# Mutating a minibinder against a stress responsive alpha-beta barrel protein

The target is a stress responsive alpha-beta barrel domain-containing protein from Sphingomonadaceae, possibly a single domain of it: MTTTPLQAAHTAVACWKLNEDNTEAHAAELSGAIEAQIDIPGVVAVEHGPRIAAVDWEGPDKDFDYAMIVRFADLQSVRAYPSHPLHQQLIGTIFYVGDGEVRWYWLDC

The starting design is an 89-residue minibinder: MSMSIEELLEMLEKAAKEALEESEEEGEEEKREAYYSLYYLTKYMRDKIKETGEVEKYRKALKRKLKRYLKGPFRKLASEALKILEEEE

Structure prediction before any mutation:
């Protein structure tokens, strides 16, 4: 079964801030590194995008600029993810184009 | 002192990696953030210089990024690295 998100058993959400002086080349490099996560064994979906600026009312966390969502087929894939070279390359890219910590949220869904 | 940007990045990466490995014990979370970020940042820049040859681009970027490390566990190393980078301009 390769056709539905409901086959994914685990999800990672990561959020971070971007540098104020980022260029269009930096944005393209970041997008490419994020999308390359699909090539990691057990990654079944990757989505990403900027924070919605129009969400400006009290309540929602607004202390980030960009996020990605990575979905995994199984827990074994989750456990192998941090050491994969494509993941490590993405982390370096995020620290280069970004500012501050990356906040991670791991979900059973 | 005549140290190439690649030699400087290698020194920074090694220092951050060693600090990260030594800090696996509980209770050093803020220090671990500095170790983690410097390690992956410098590794990224080294890989990009090797891939693209854009040495001056990453010299300028490193100069800006090291300012974040002027407080915390890498304060002395970052200050020395910035001094080297400014003298080569």
């Amino acid at each position: 079964m390769t056709t539905t998100p409901l086959q994914a058993a685990h999800t990672a959400v990561a959020c971070w801030k971007l540098n104020e002086d980022n260029t269009e080349a930096h944005a393209a490099e970041l997008s490419g590194a994020i999308e390359a996560q699909i090539d990691i064994p057990g990654v079944v979906a990757v989505e990403h995008g900027p924070r919605i600026a129009a969400v400006d009312w009290e309540g929602p966390d607004k202390d980030f600029d960009y996020a990605m969502i990575v979905r995994f087929a199984d827990l074994q894939s989750v456990r192998a993810y941090p050491s994969h070279p494509l993941h490590q390359q993405l982390i370096g890219t995020i620290f280069y184009v970004g500012d501050g910590e990356v906040r991670w949220y791991w979900l059973d869904c | 002192m005549s140290m190439s940007i690649e030699e400087l990045l290698e020194m920074l990466e090694k220092a951050a990696k060693e600090a990260l490995e030594e800090s696996e014990e509980e209770g050093e979370e803020e220090k671990r953030e500095a170790y983690y970020s410097l390690y992956y940042l410098t590794k990224y820049m080294r890989d990009k210089i090797k891939e693209t040859g854009e040495v001056e681009k990453y010299r300028k970027a490193l100069k800006r990024k090291l300012k974040r490390y002027l407080k915390g566990p890498f304060r002395k190393l970052a200050s020395e690295a910035l001094k080297i980078l400014e003298e080569e301009e």

The site combines helical target residues, including E29, Q88, I91, F95 and Y96, with loop residues such as D99. The binder meets it with its second helix, which carries Y36, Y40, L41 and Y44, and its third, which carries Y58, K65 and R68. All structures and outcomes here are computed, and none comes from an experiment. Each design is made from the best so far, the incumbent, and compared with it.

## Y40->G

Q: What happens when Y40->G removes an aromatic side chain from the binder's second helix?

A: The design is predicted to bind about as well, and the incumbent stays. Y40 rests against the target's Q88 and I91, while glycine only grazes Q88 and G92. Binder Y36 also leaves target I91 and F95, and K65 loses a backbone hydrogen bond to F95. New salt bridges, from binder R64 to target E20 and binder K65 to target D21, may offset these losses.

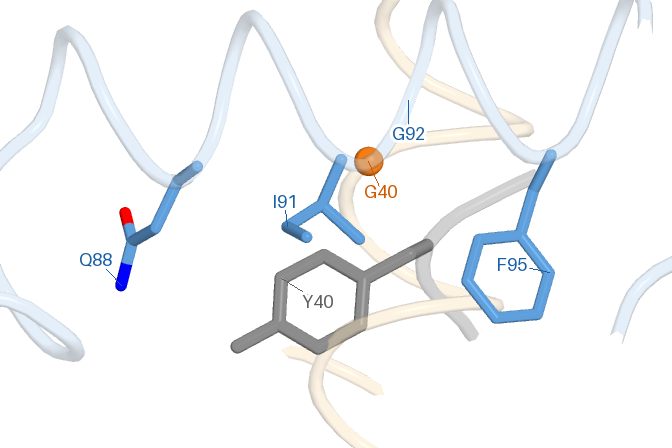
Y40->G beside target Q88, I91, G92 and F95, with the old side chain gray, the new one orange and target residues blue, as in all close-ups. Throughout, dashed lines are the polar contacts of just the one model drawn; the text counts only contacts that most of the models share.

## Y58->W

Q: How does Y58->W, a larger ring on the third helix, fare?

A: It is a much poorer predicted binder, with no reliable placement on the target. Binder Y58 lies against target Y96, as do several neighboring side chains. Tryptophan may be too bulky for that shared space.

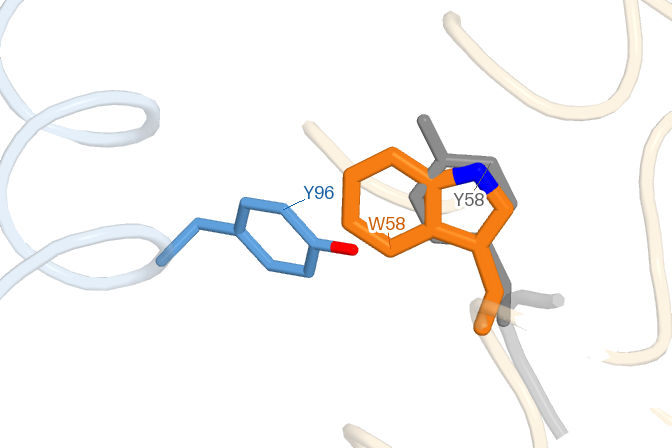
Y58->W overlaid on the earlier pose, with target Y96.

## E33->F + L41->V

Q: What does E33->F + L41->V do to the second helix's contacts?

A: The pair is predicted to diminish binding sharply, and the docking becomes uncertain. Phenylalanine removes a negative charge beside target E101, while valine shortens a side chain touching target F95 and Y96. Lost hydrophobic reach is a plausible cause, but neither mutation is tested alone.

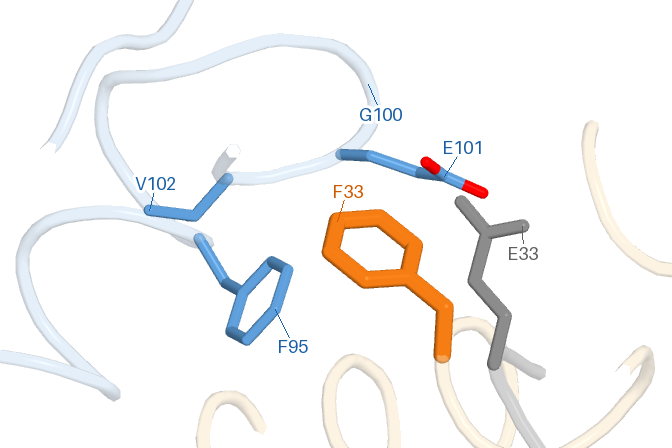
E33->F on the earlier pose, near target F95, G100, E101 and V102.

## Y40->T

Q: How does a small polar residue, Y40->T, compare with tyrosine?

A: It underperforms badly in silico and yields no dependable complex. Threonine offers less surface to target Q88 and I91, but size alone cannot be the reason, since glycine is tolerated. Its branched side chain may sit awkwardly in this helix.

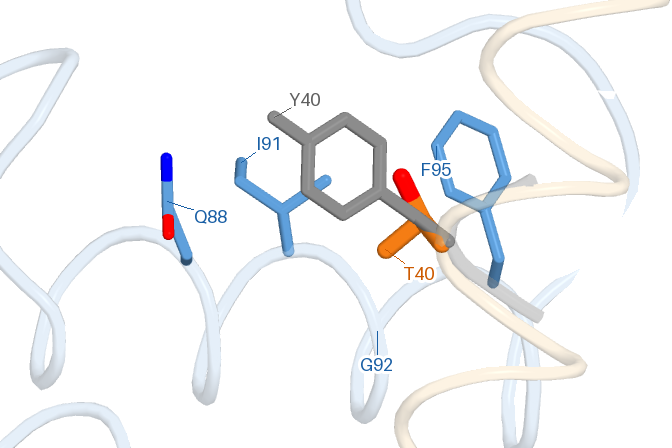
Y40->T on the earlier pose, facing target Q88, I91, G92 and F95.

## R64->H + R68->Y

Q: What follows when R64->H + R68->Y replaces two arginines on the third helix?

A: The design is expected to reduce affinity greatly, and its position on the target is unresolved. Binder R64 brushes target D21, and R68 forms a salt bridge with D99. Losing positive charge opposite these acidic loops probably hurts, though the two effects cannot be separated here.

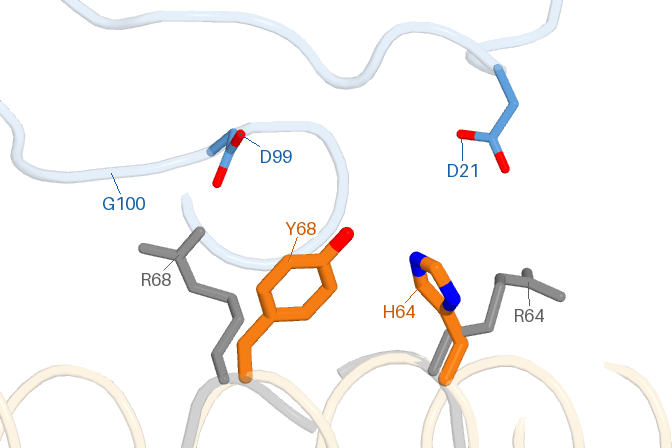
R64->H + R68->Y on the earlier pose, with target D21, D99 and G100.

## E33->A + R68->E

Q: What is the effect of moving a negative charge with E33->A + R68->E?

A: This design is predicted to bind far worse and has no trustworthy docked structure. Alanine removes the like-charge pairing with target E101, but glutamate puts an acid where R68 pairs with target D99. New repulsion there may outweigh any relief at position 33.

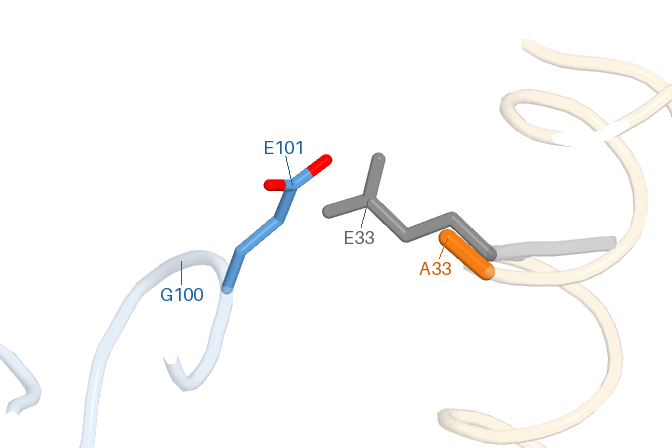
E33->A on the earlier pose, beside target G100 and E101.

## R64->Y

Q: What does R64->Y do by itself?

A: It makes a much poorer predicted binder, without a settled pose. The faint contact between binder R64 and target D21 does not explain so large a drop. Arginine's charge may attract the acidic loop from a distance, which tyrosine cannot do.

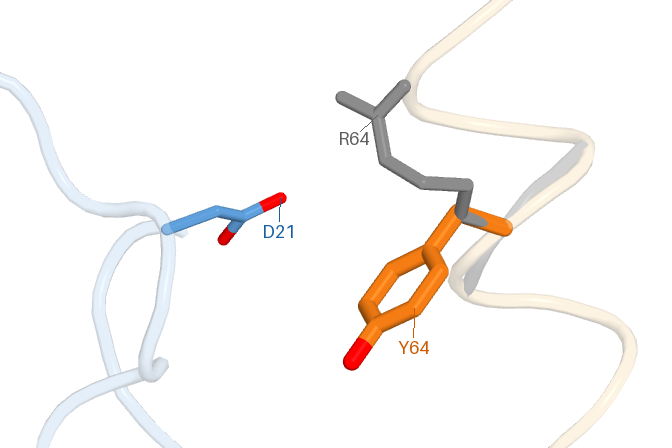
R64->Y on the earlier pose, with target D21.

## Y40->Q

Q: How does the longer, flexible side chain of Y40->Q fare?

A: It is predicted to diminish binding severely, leaving the binder's placement in doubt. Glutamine's amide may be a poor substitute for a ring lying over target Q88 and the hydrophobic I91. Why it does so much worse than glycine is unclear.

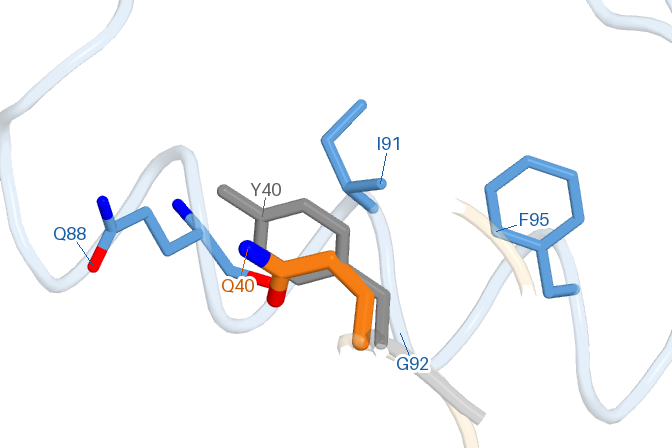
Y40->Q on the earlier pose, opposite target Q88, I91, G92 and F95.

## Y36->S + R64->Y

Q: What comes of changing both helices with Y36->S + R64->Y?

A: The design underperforms heavily in silico, with no credible binding arrangement. Serine gives up the ring that covers target I91 and F95. However, R64->Y causes a large drop alone, so this says little about position 36.

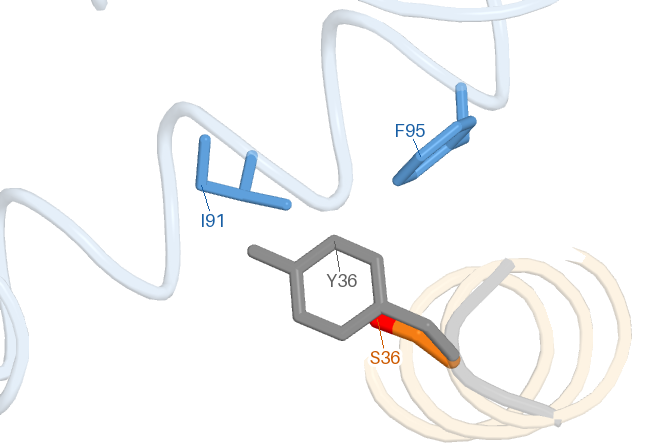
Y36->S on the earlier pose, near target I91 and F95.

## L41->E + K65->A

Q: How does L41->E + K65->A affect binding around the target's Y96?

A: It is expected to reduce affinity steeply, and no clear pose emerges. Glutamate brings a charge where leucine touches the target's F95 and Y96 rings. Alanine removes K65's hydrogen bonds to the backbone of target F95, Y96 and G98. Either could be responsible.

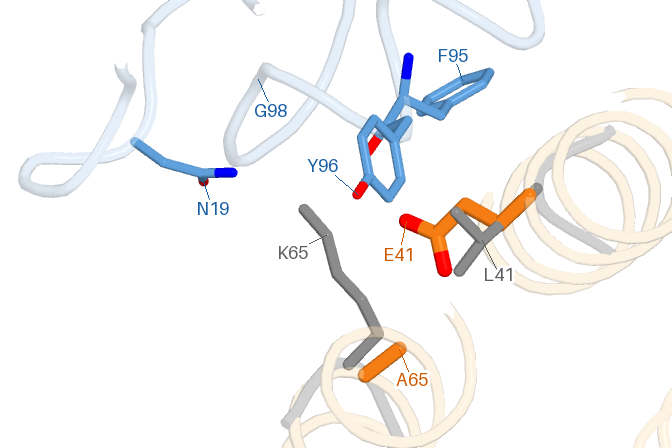
L41->E + K65->A on the earlier pose, with target N19, F95, Y96 and G98.

## E33->R + S37->M

Q: What results from E33->R + S37->M, a turn apart on the second helix?

A: The design is a better predicted binder and becomes the incumbent. Arginine makes no lasting target contact, but the acid beside target E101 is gone. Methionine keeps serine's contact with target F95 and offers it more hydrophobic surface. Either or both may help, and the gain comes despite the loss of binder R68's salt bridge to D99.

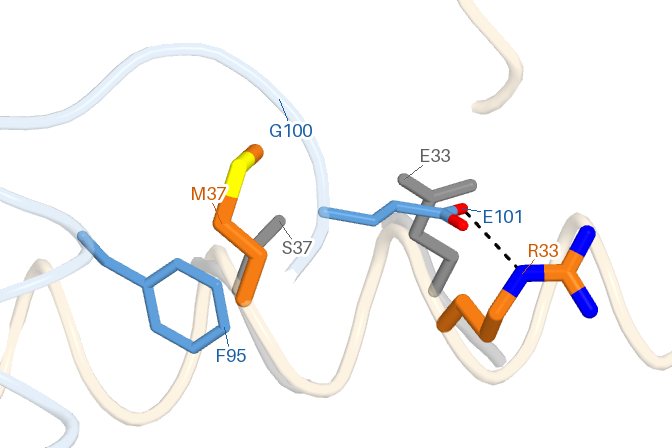
E33->R + S37->M, with target F95, G100 and E101.

## Y40->L

Q: With R33 and M37 in place, how does the hydrophobic mutation Y40->L fare?

A: It is predicted to bind far worse. Y40 now touches target Q88, I91 and F95, whereas leucine keeps only Q88 and I91. Binder Y36 also comes away from I91 and F95, while M37 picks up I91 and Y69 picks up F95. This coverage may be poorer, although Y36 loses the same contacts in the glycine design without a net cost.

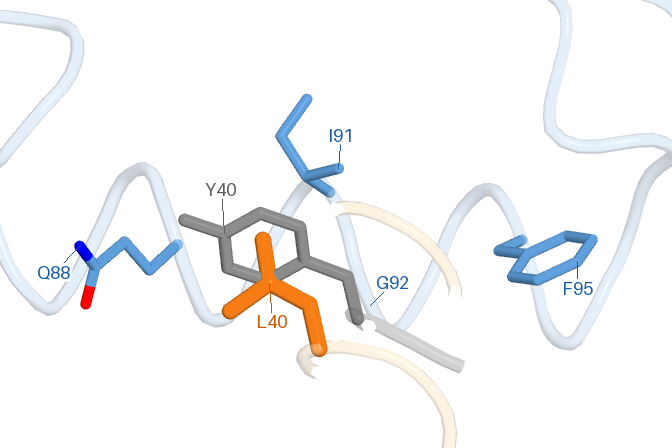
Y40->L beside target Q88, I91, G92 and F95.

## M37->Y + Y44->Q

Q: What happens when M37->Y + Y44->Q adds one tyrosine and removes another?

A: The pair is predicted to diminish binding greatly, and the complex is poorly defined. Binder Y44 hydrogen-bonds to target E29 and lies across G92, T93 and Y96, a surface glutamine is unlikely to cover. A ring at position 37 could also crowd target F95, so the cause is unassigned.

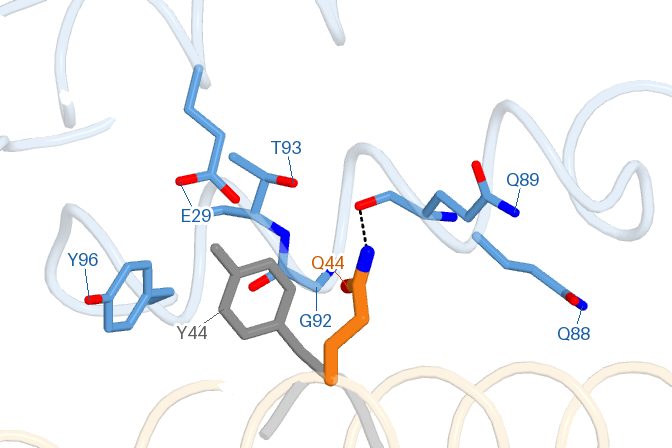
Y44->Q among target E29, Q88, Q89, G92, T93 and Y96.

## E28->D

Q: What does E28->D, a shorter acid in a binder loop, do?

A: It outperforms the incumbent in silico and is carried forward. Neither side chain holds a contact with the target. Elsewhere, binder Y44 and Y58 gain hydrogen bonds to target H26, while K65 loses those to the backbone of F95 and G98. The loop may subtly reposition the helices, but the contacts do not reveal how.

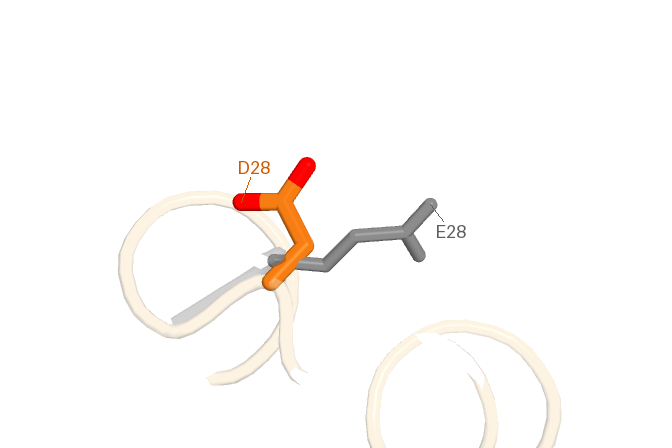
E28->D with the old binder overlaid on the new pose and no target residue near enough to draw.

## R64->Y + K65->V

Q: How does R64->Y + K65->V compare with the new incumbent?

A: It is a far poorer predicted binder, with no convincing pose. In the incumbent, R64 forms salt bridges with target E20 and D21, and K65 pairs with D21 while hydrogen-bonding to Y96's backbone. Neither replacement is charged, so the acidic loop presumably loses its partners, in keeping with R64->Y alone.

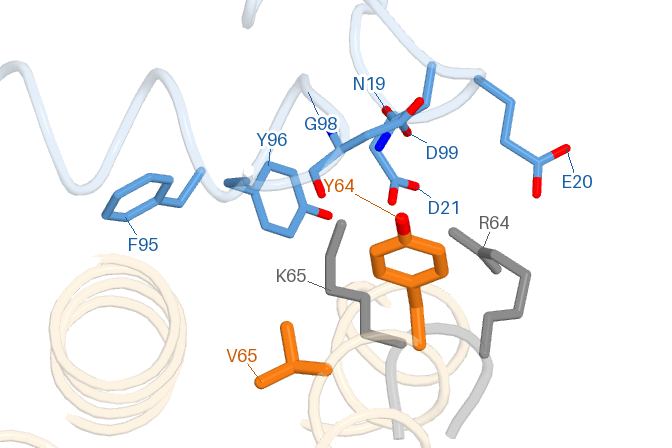
R64->Y + K65->V on the earlier pose, with target N19, E20, D21, F95, Y96, G98 and D99.

## K65->F + R68->Y

Q: What do the two aromatic rings of K65->F + R68->Y bring?

A: They are expected to reduce affinity by a wide margin, and the docking is unreliable. The incumbent has salt bridges from K65 to target D21 and, once again, from R68 to D99. Rings probably suit these acidic partners poorly, though each mutation's share is unknown.

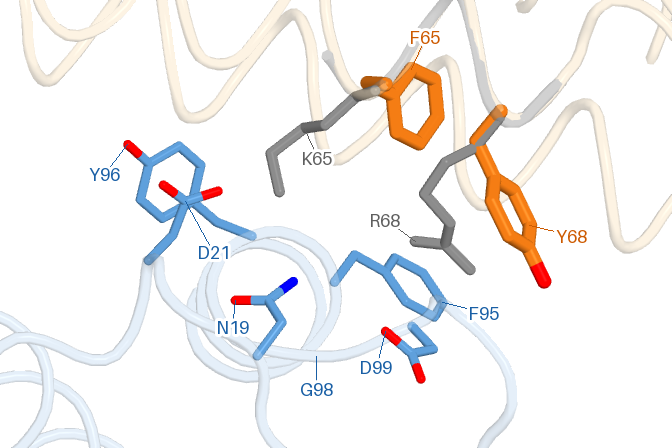
K65->F + R68->Y on the earlier pose, near target N19, D21, F95, Y96, G98 and D99.

## Y36->M + S79->E

Q: What follows from Y36->M + S79->E, on the second and fourth helices?

A: The design is predicted to bind much worse. Methionine fails to keep Y36's contacts with target I91 and F95, and position 79 stays off the interface. Binder Y58 also leaves target H26, and Y44 no longer rests against it. The missing ring may loosen the fit, but an indirect effect of E79 remains possible.

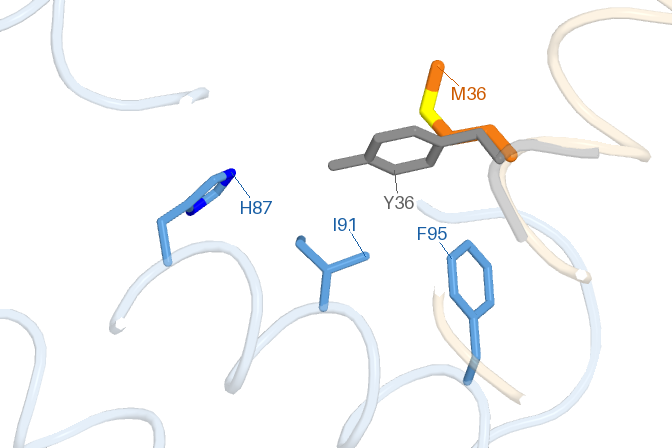
Y36->M beside target H87, I91 and F95.

## Y36->M + Y44->V

Q: How does Y36->M + Y44->V, which exchanges two tyrosines for nonaromatic side chains, fare?

A: It underperforms markedly in silico and cannot be placed with confidence. Besides the change opposite target I91 and F95, valine removes Y44's hydrogen bonds to H26 and E29 and probably cannot span G92, T93 and Y96. Both losses may contribute.

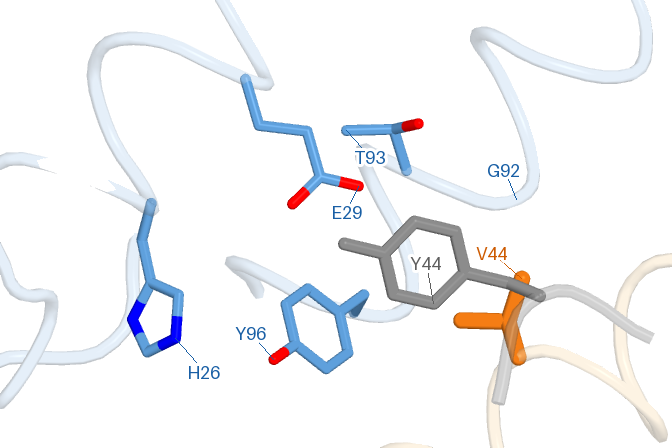
Y44->V with target H26, E29, G92, T93 and Y96.

## K57->Q + K65->F

Q: What happens when K57->Q + K65->F replaces two lysines on the third helix?

A: The mutations are predicted to diminish binding substantially, and the binder shifts. Position 57 trades a hydrogen bond to target H26 for one to Y96's backbone. F65 touches target F95 but gives up lysine's links to D21 and Y96. Binder Y44 gains a hydrogen bond to T93, while Y40 loses one to Q88 and Y36 leaves I91 and F95. The new contacts apparently fail to compensate.

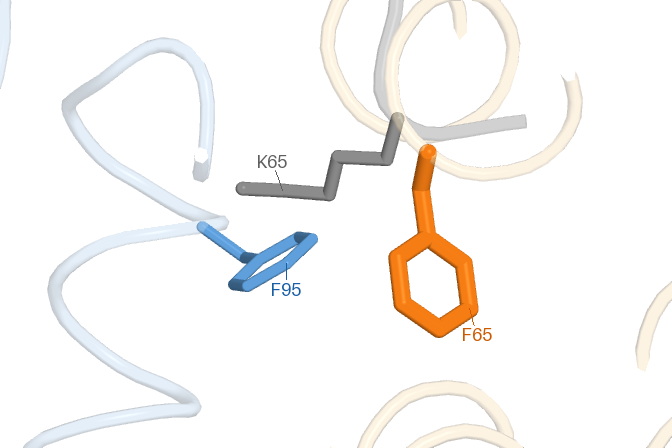
K65->F near target F95, with the old binder overlaid on the new pose.

## What this target wants from a binder

The best design carries E28->D + E33->R + S37->M and is a far better predicted binder than the start, with a confidently modelled interface: MSMSIEELLEMLEKAAKEALEESEEEGDEEKRRAYYMLYYLTKYMRDKIKETGEVEKYRKALKRKLKRYLKGPFRKLASEALKILEEEE

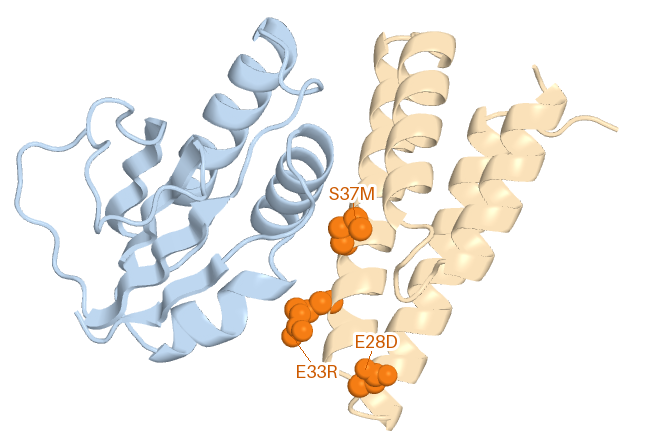
The whole final complex, with the target pale blue, the binder pale orange and side chains that differ from the start as orange spheres.

The predictions favor aromatic and hydrophobic side chains over the target's I91, F95 and Y96, supplied by binder Y36, M37, Y40, L41, Y44, M45, Y58 and A61. Tyrosine suits positions 44 and 58, where the rings meet Y96 and the hydroxyls can reach H26 and, from Y44, E29. Position 40 follows no simple size rule: glycine is tolerated in the starting design, but threonine, glutamine and leucine fare badly where tried.

Around this patch, the predictions favor positive charge. Binder K48 pairs with target E29, R64 with E20 and D21, K65 with D21, and R68 with D99, while K57 hydrogen-bonds to H26. Only R64 is tested alone, so the evidence is strongest there. Arginine at 33 and methionine at 37 are favored as a pair, and aspartate at 28 helps without touching the target.

The predictions weigh against tryptophan at 58, against trading the third helix's basic residues for rings or acids, and, through combined mutations only, against replacing Y36, L41 or Y44.